Nanobody variants against an ArsR family transcriptional regulator

The target is an ArsR family transcriptional regulator from Actinomycetes, or possibly one domain of it.

Target sequence: MVNSYPDPSTAVFAALGDPTRQHLVRLLATGESTVSALAAQLPISLPGTLKHLGVLERAGIIDRTKSGRTVTVSLRPQSLADAEAWLRRNRTFWTQQLGNLADSFTTEEQG

Starting nanobody, numbered sequentially along the chain: EVQLVESGGGVVQPGGSLRLSCAASGFKFRSDVMYWYRQAAGIERELIASIEPDDPPGYVDSVKGRFTISRDNSENTMYLQMNSLRAEDTGLYYCAKFKDRRLRGYSTKWGANLVWGQGTLVTVSS

Modelled complex:
Amino acid sequence: MVNSYPDPSTAVFAALGDPTRQHLVRLLATGESTVSALAAQLPISLPGTLKHLGVLERAGIIDRTKSGRTVTVSLRPQSLADAEAWLRRNRTFWTQQLGNLADSFTTEEQG
Amino acid sequence: EVQLVESGGGVVQPGGSLRLSCAASGFKFRSDVMYWYRQAAGIERELIASIEPDDPPGYVDSVKGRFTISRDNSENTMYLQMNSLRAEDTGLYYCAKFKDRRLRGYSTKWGANLVWGQGTLVTVSS
């Protein structure tokens, strides 16, 4: 039986592959906001804004919380961890090659 | 020069109705997205409805089913029909549009990318 489970970083990268959703994440990086405040920064309709927020929420990047009639939107604290880990693994390969070289130099210098 | 002028506000009892108008000029009204916002005392402006030329209008949950946004392209006028009004609907009501639909706001200043009307006051009290 084949079990197809998407890589968590893939979902985050797919969600962030859109300029509007990148903009939403930048706005939320300064703190939580409301749907109204976010919509005021996007030159699209309210249904369009809600669609983008839905994509971000499905990817695990944001949460929406209702308090009274206000819907508050925030980044999840670890929302980009999978994407960061993927990027770091790629950089770590090359950094580790340079680090192995640096460890050789450090051992030689100290003796 | 873009101008937006709201009218139709007034005093009404709970359960009552009002119809707001937003007269627009200085841009291609029929091709643009238009918005209604409101602001109660001590609260930030709240988006309540939007309308596109070709797509269905959108509403926040607090007004859905009670408010209806519409537009008349021949009169360059947007409307907000408000039914079943409640005390919490009291506030200044503004129409708005983006200055440039290509703008993506990187500004931390709330509403800097929008053109606003002057607002029309709606008071719902018994």

Every structure here is predicted and every effect is judged from the modelled interface, with nothing measured in a laboratory.

1. The first design carries D100S in the nanobody's CDR3, and computed binding goes up sharply. Asp100 has no consistent partner on the target, and Ser100 only grazes target Pro43. The larger changes are nearby: binder Leu103 comes to rest on target His23, while binder Tyr106 leaves His23 for target Gln41 and Pro43. Binder Glu52 gives up its hydrogen bond to the backbone of target Ser45. Removing the carboxylate probably lets the loop settle more favorably. This design becomes the template.

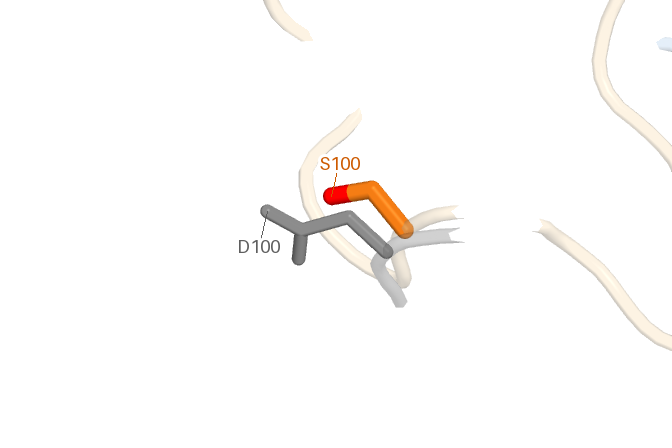
Close-up of D100S, with the old side chain gray and the new one orange; target residues, blue in close-ups, are too distant to be drawn here. Dashes in these pictures mark polar contacts in a single prediction; the discussion ignores those that don't recur across predictions.

2. With Y35M in CDR1, predicted binding is greatly reduced. In the template, Tyr35 lies against target Ile44 and hydrogen bonds to its backbone. Methionine is hydrophobic but has neither the rigid ring nor the hydroxyl, and the variant cannot be placed reliably on the target. The pairing of a flat surface with a polar tip seems important, and Tyr35 stays.

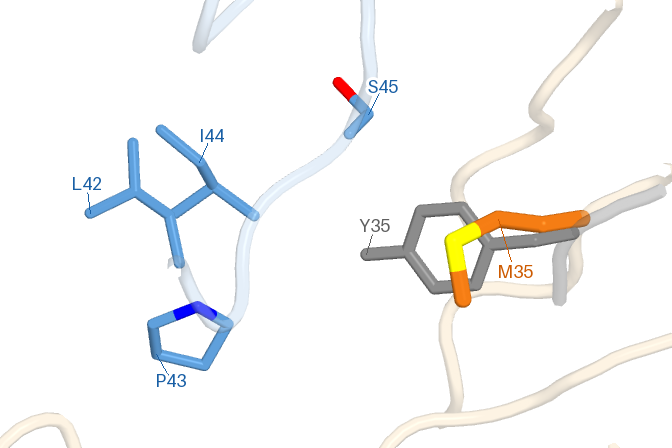
The Y35M site beside target Leu42, Pro43, Ile44 and Ser45.

3. The CDR3 mutation N113D scores far below the template. Asn113 forms a hydrogen bond with target Gln41, whereas the aspartate variant yields no trustworthy binding geometry. The two side chains are almost the same shape, so the likely cause is the loss of the amide's hydrogen bond donor, the arrival of a negative charge, or both. The mutation is dropped.

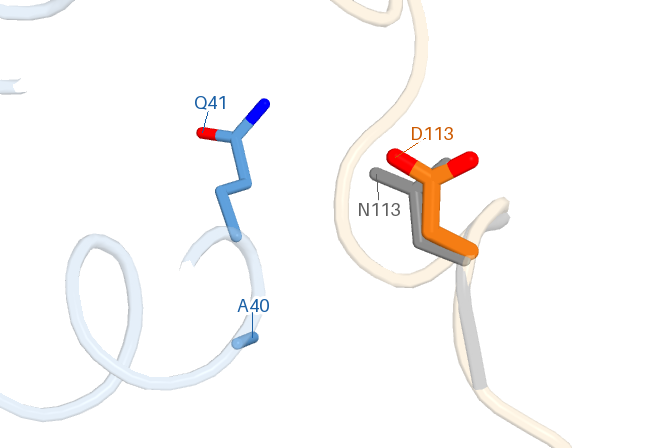
N113D, shown with target Ala40 and Gln41.

4. F98H, also in CDR3, has a negative predicted effect. Phe98 sits against target Ala40, Gln41, Leu42 and Pro43. Histidine keeps those contacts and adds hydrogen bonds to the backbone of target Ala39 and Leu42. Binder Thr108 also gains contact with target Leu27 and a backbone hydrogen bond to target Gln41. The added bonds may fail to repay the cost of taking a polar ring out of water, and the template keeps phenylalanine.

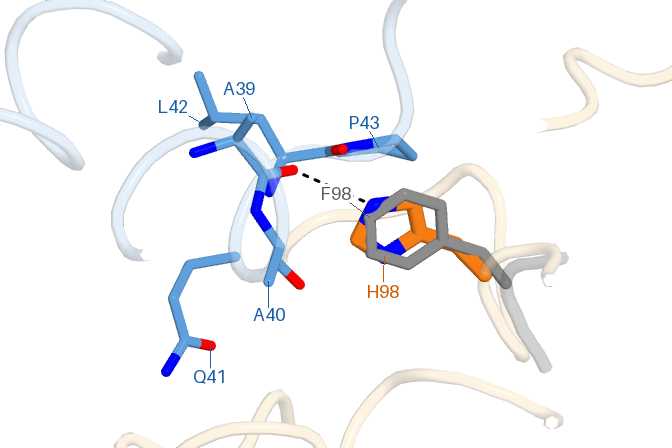
F98H and the target stretch from Ala39 to Pro43.

5. R101D reverses a charge in CDR3, and computed binding goes down. Arginine and aspartate each only brush target Pro43, so direct contacts do not explain the difference. An acidic side chain might alter the loop's conformation or its longer-range electrostatics. Arg101 is retained.

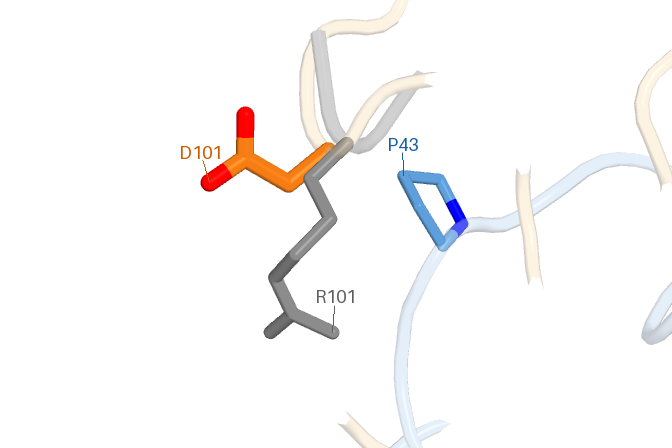
The R101D site with target Pro43.

6. The modelled interface deteriorates markedly with Y59W in CDR2. Tyr59 makes only glancing contact with target Leu46, and tryptophan does the same. The contacts offer no clear cause, although the larger indole may fit this part of the nanobody less well than the phenol does. The template is unchanged.

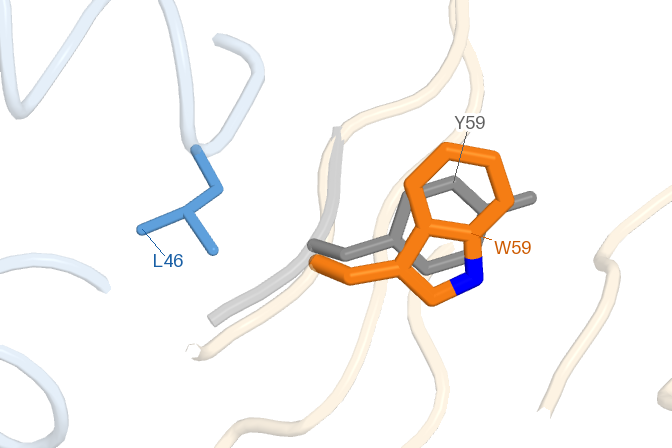
Y59W, drawn next to target Leu46.

7. A design with L114N in CDR3 scores far below the template. Leu114 covers target Ala40, a natural match of nonpolar groups, while asparagine hardly reaches it. Elsewhere, binder Val33 gains contact with target Ile44, binder Tyr37 meets target Ala40, and binder Tyr35 hydrogen bonds to the backbone of target Leu42. Binder Glu46 loses its packing and salt bridge with target Arg69, which also moves away from the like charge of binder Arg38. The pattern suggests that the nanobody shifts unfavorably once its hydrophobic contact weakens. Leucine stays.

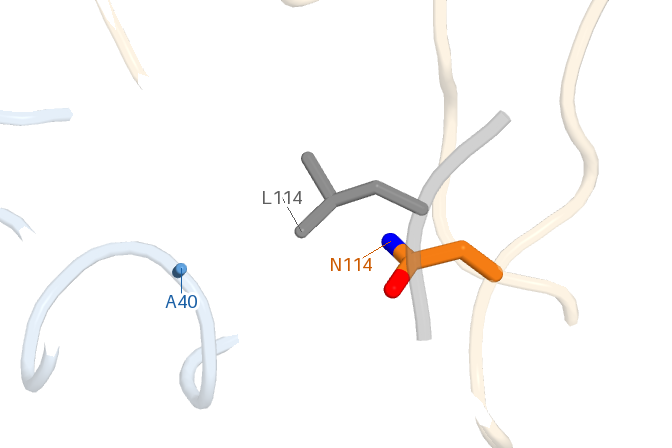
The L114N site and target Ala40.

8. G58W puts a large side chain into CDR2, and the predicted effect is strongly negative. Gly58 lies at the edge of contact with target Leu46 and Pro47. With tryptophan, no dependable arrangement of the complex emerges. There may be no room for a side chain, or the backbone may need a conformation that only glycine adopts easily. The mutation is not kept.

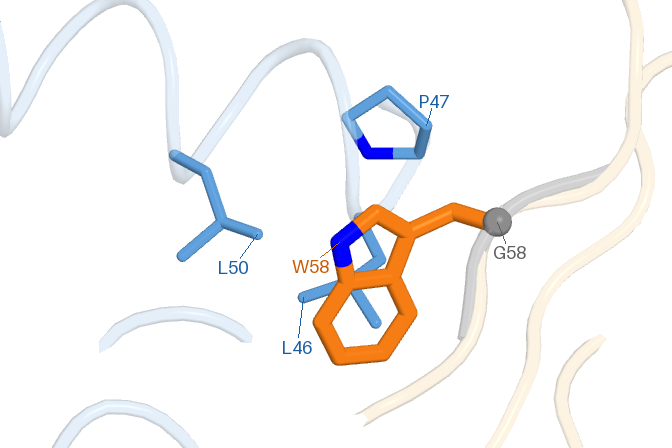
G58W laid onto the template's pose, with target Leu46, Pro47 and Leu50.

9. Predicted binding is reduced by K109L in CDR3. Lys109 has only marginal contact with target Gln41, as does the leucine, so the contacts leave the result unexplained. One possibility is that leucine gives up a well-solvated charge without finding a nonpolar surface to cover. Lys109 remains.

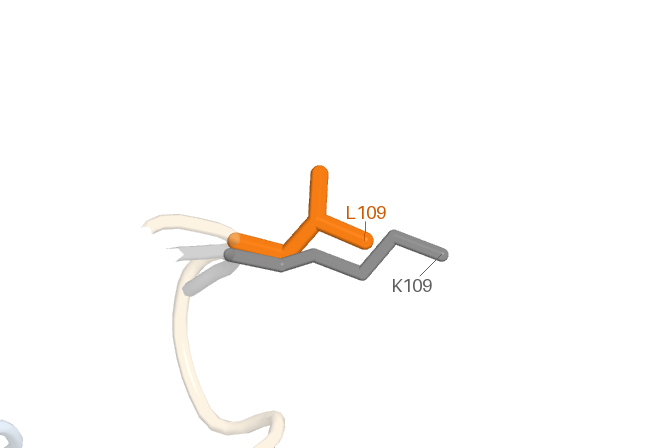
Close-up of K109L, with no target residue near enough to be drawn.

10. With T108S in CDR3, predicted binding is improved. Thr108 lightly touches target Leu27 and Gln41, and Ser108 retains only the light contact with Gln41. No new interaction accounts for the gain. Serine keeps the hydroxyl and sheds a methyl group, which may ease the fit of the loop. This design, carrying D100S and T108S, becomes the template.

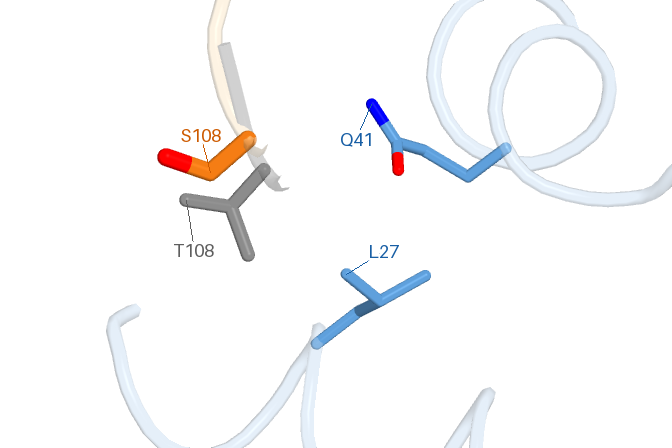
T108S with target Leu27 and Gln41.

11. Computed binding goes down steeply when F98S is made in CDR3 of the new template. The phenyl ring spans target Ala40 through Pro43, a surface that serine is too short to cover, and the variant's position on the target is uncertain. Histidine preserved these contacts and cost less in its own comparison, which suggests that the bulk of a ring matters here. Phe98 is kept.

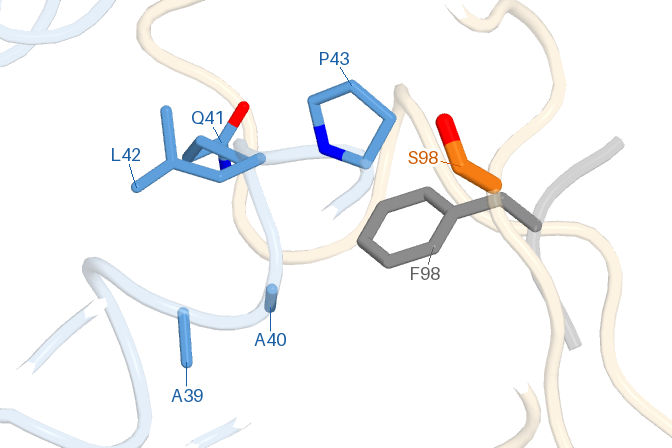
F98S alongside target Ala39, Ala40, Gln41, Leu42 and Pro43.

12. P57Y in CDR2 makes the modelled interface deteriorate greatly. Pro57 only skims target Pro47, and tyrosine achieves no more despite its size. Binder Ser62 also loses its contact with target Arg69. Because proline restricts the backbone, its role may be to hold this segment in a shape that positions other residues. The template keeps it.

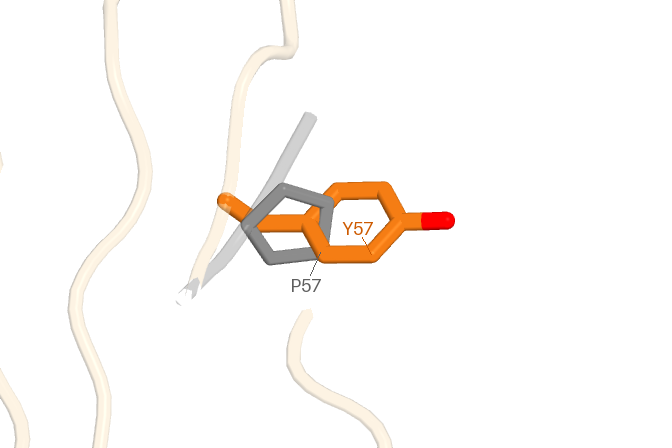
The P57Y site, where no target residue lies within drawing distance.

13. The CDR2 mutation G58A scores far below the template. Glycine's faint contact with target Leu46 and Pro47 again gives way to a complex that cannot be modelled with confidence. Since a methyl group and an indole both have this effect, the position appears to require glycine itself, whether for close approach or for backbone geometry. Gly58 stays.

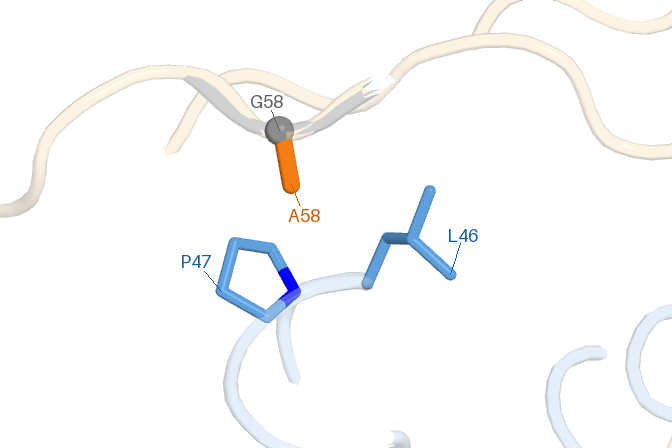
G58A superimposed on the template's pose, with target Leu46 and Pro47.

14. For F98N in CDR3, the predicted effect is strongly negative. Phe98 rests on the target from Ala40 to Pro43, but the asparagine variant has no reliable placement. An amide can donate and accept hydrogen bonds much as histidine can, yet it offers less surface for packing. Taken together, the histidine, serine and asparagine variants point to a preference for a large, nonpolar ring. The mutation is set aside.

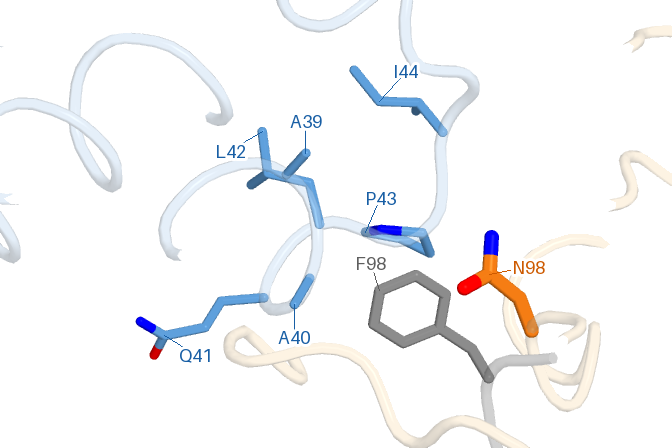
F98N and the target segment from Ala39 to Ile44.

15. R101K in CDR3 leaves predicted binding essentially unchanged. Lysine, like arginine, is only just in reach of target Pro43. Set beside the decline with aspartate, this suggests that the guanidinium group is dispensable, and that keeping a positive charge or avoiding a negative one matters more. The template retains Arg101.

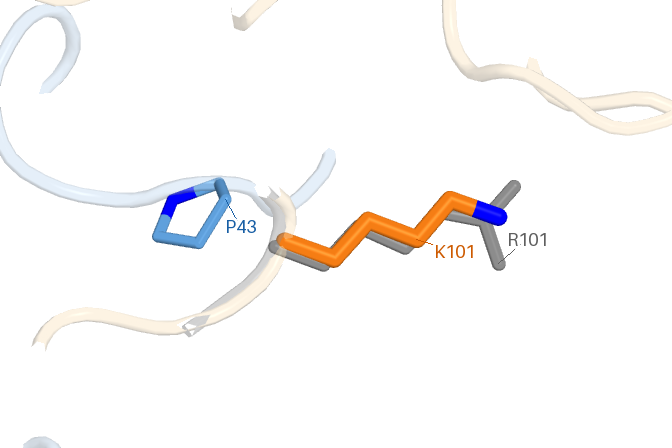
The R101K site with target Pro43.

16. Computed binding goes down with Y59T in CDR2. Threonine keeps tyrosine's slight contact with target Leu46, but binder Ser62 no longer lies against target Arg69. Both a larger and a smaller residue have now scored below tyrosine, so Tyr59 may support the local structure in a way that its modest target contact does not reveal. It stays in the template.

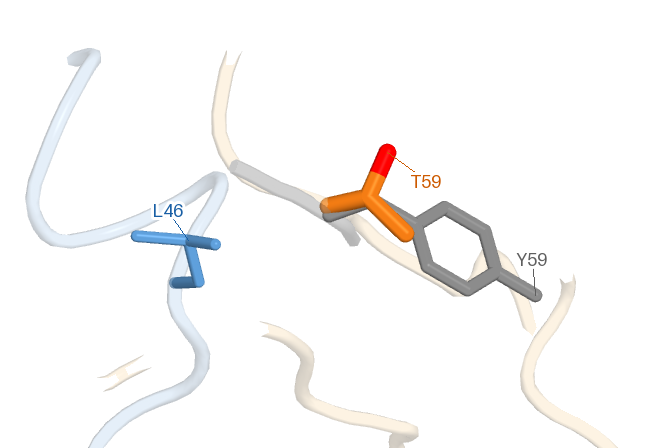
Y59T, shown beside target Leu46.

17. The modelled interface improves with V33I in CDR1. Val33 lies against target Ser45, whereas Ile33 meets target Ile44. Isoleucine preserves valine's branching and adds a carbon, which plausibly lets it exchange a small polar neighbor for a better-matched hydrophobic one. The mutation is carried forward.

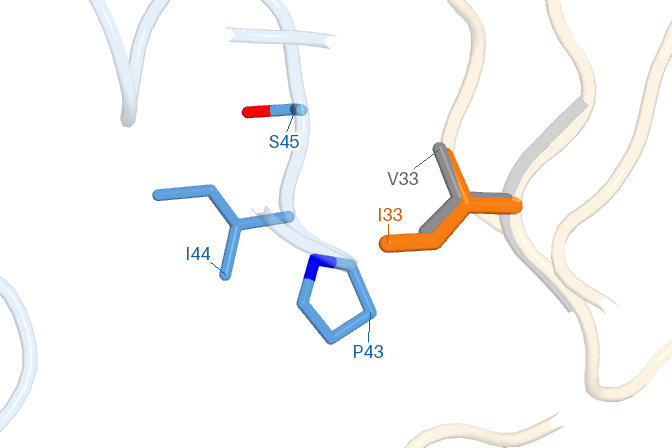
V33I with target Pro43, Ile44 and Ser45.

The best design overall combines V33I, D100S and T108S. Its predicted binding is greatly improved over that of the starting nanobody, and its interface is modelled with confidence.

Final sequence: EVQLVESGGGVVQPGGSLRLSCAASGFKFRSDIMYWYRQAAGIERELIASIEPDDPPGYVDSVKGRFTISRDNSENTMYLQMNSLRAEDTGLYYCAKFKSRRLRGYSSKWGANLVWGQGTLVTVSS

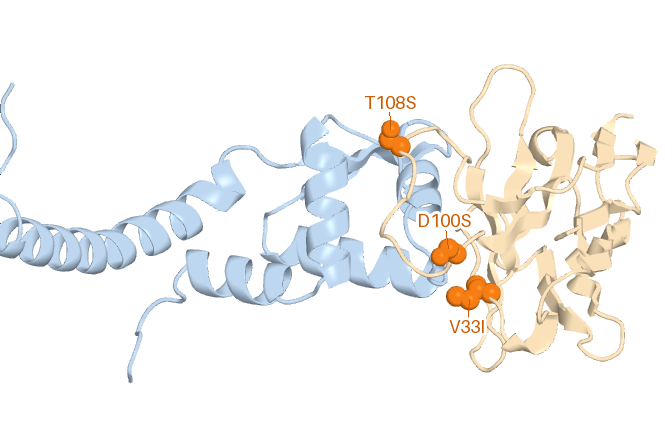
The whole final complex, with the target pale blue, the binder pale orange and the side chains that differ from the start as orange spheres.

The predictions favor a binder that covers the target from Ser36 to Leu46 with nonpolar side chains and hydrogen bonds to its exposed backbone. At the center, binder position 98 is best served by phenylalanine, which lies over target Ala40, Leu42 and Pro43. Binder Leu114 supplies an aliphatic partner for target Ala40. Target Ile44 is met by binder Ile33 and Tyr35, with the tyrosine providing both a ring for packing and a hydroxyl for the backbone. Near target Gln41, a neutral amide is strongly preferred to a carboxylate at binder position 113.

Further contacts surround this center in the final model, although no mutation tests them directly. In CDR3, Leu103 meets target His23 and Pro43, Tyr106 and Ser107 engage target Gln41, and Trp110 rests on target Ala37. In CDR2, Ser50 and Glu52 hydrogen bond to the target's Leu46 backbone and Ser45, respectively. The framework contributes as well, with Leu47 against target Ser36 and Leu46, and Glu46 in a salt bridge with target Arg69.

Residues with little direct contact also shape predicted binding. The models favor serine at binder positions 100 and 108, either arginine or lysine at 101, lysine over leucine at 109, and an intact Pro57, Gly58 and Tyr59 in CDR2. They disfavor aspartate at 100, 101 or 113, added bulk at 58, and polar replacements for Phe98 or Leu114, even when the replacement brings new hydrogen bonds.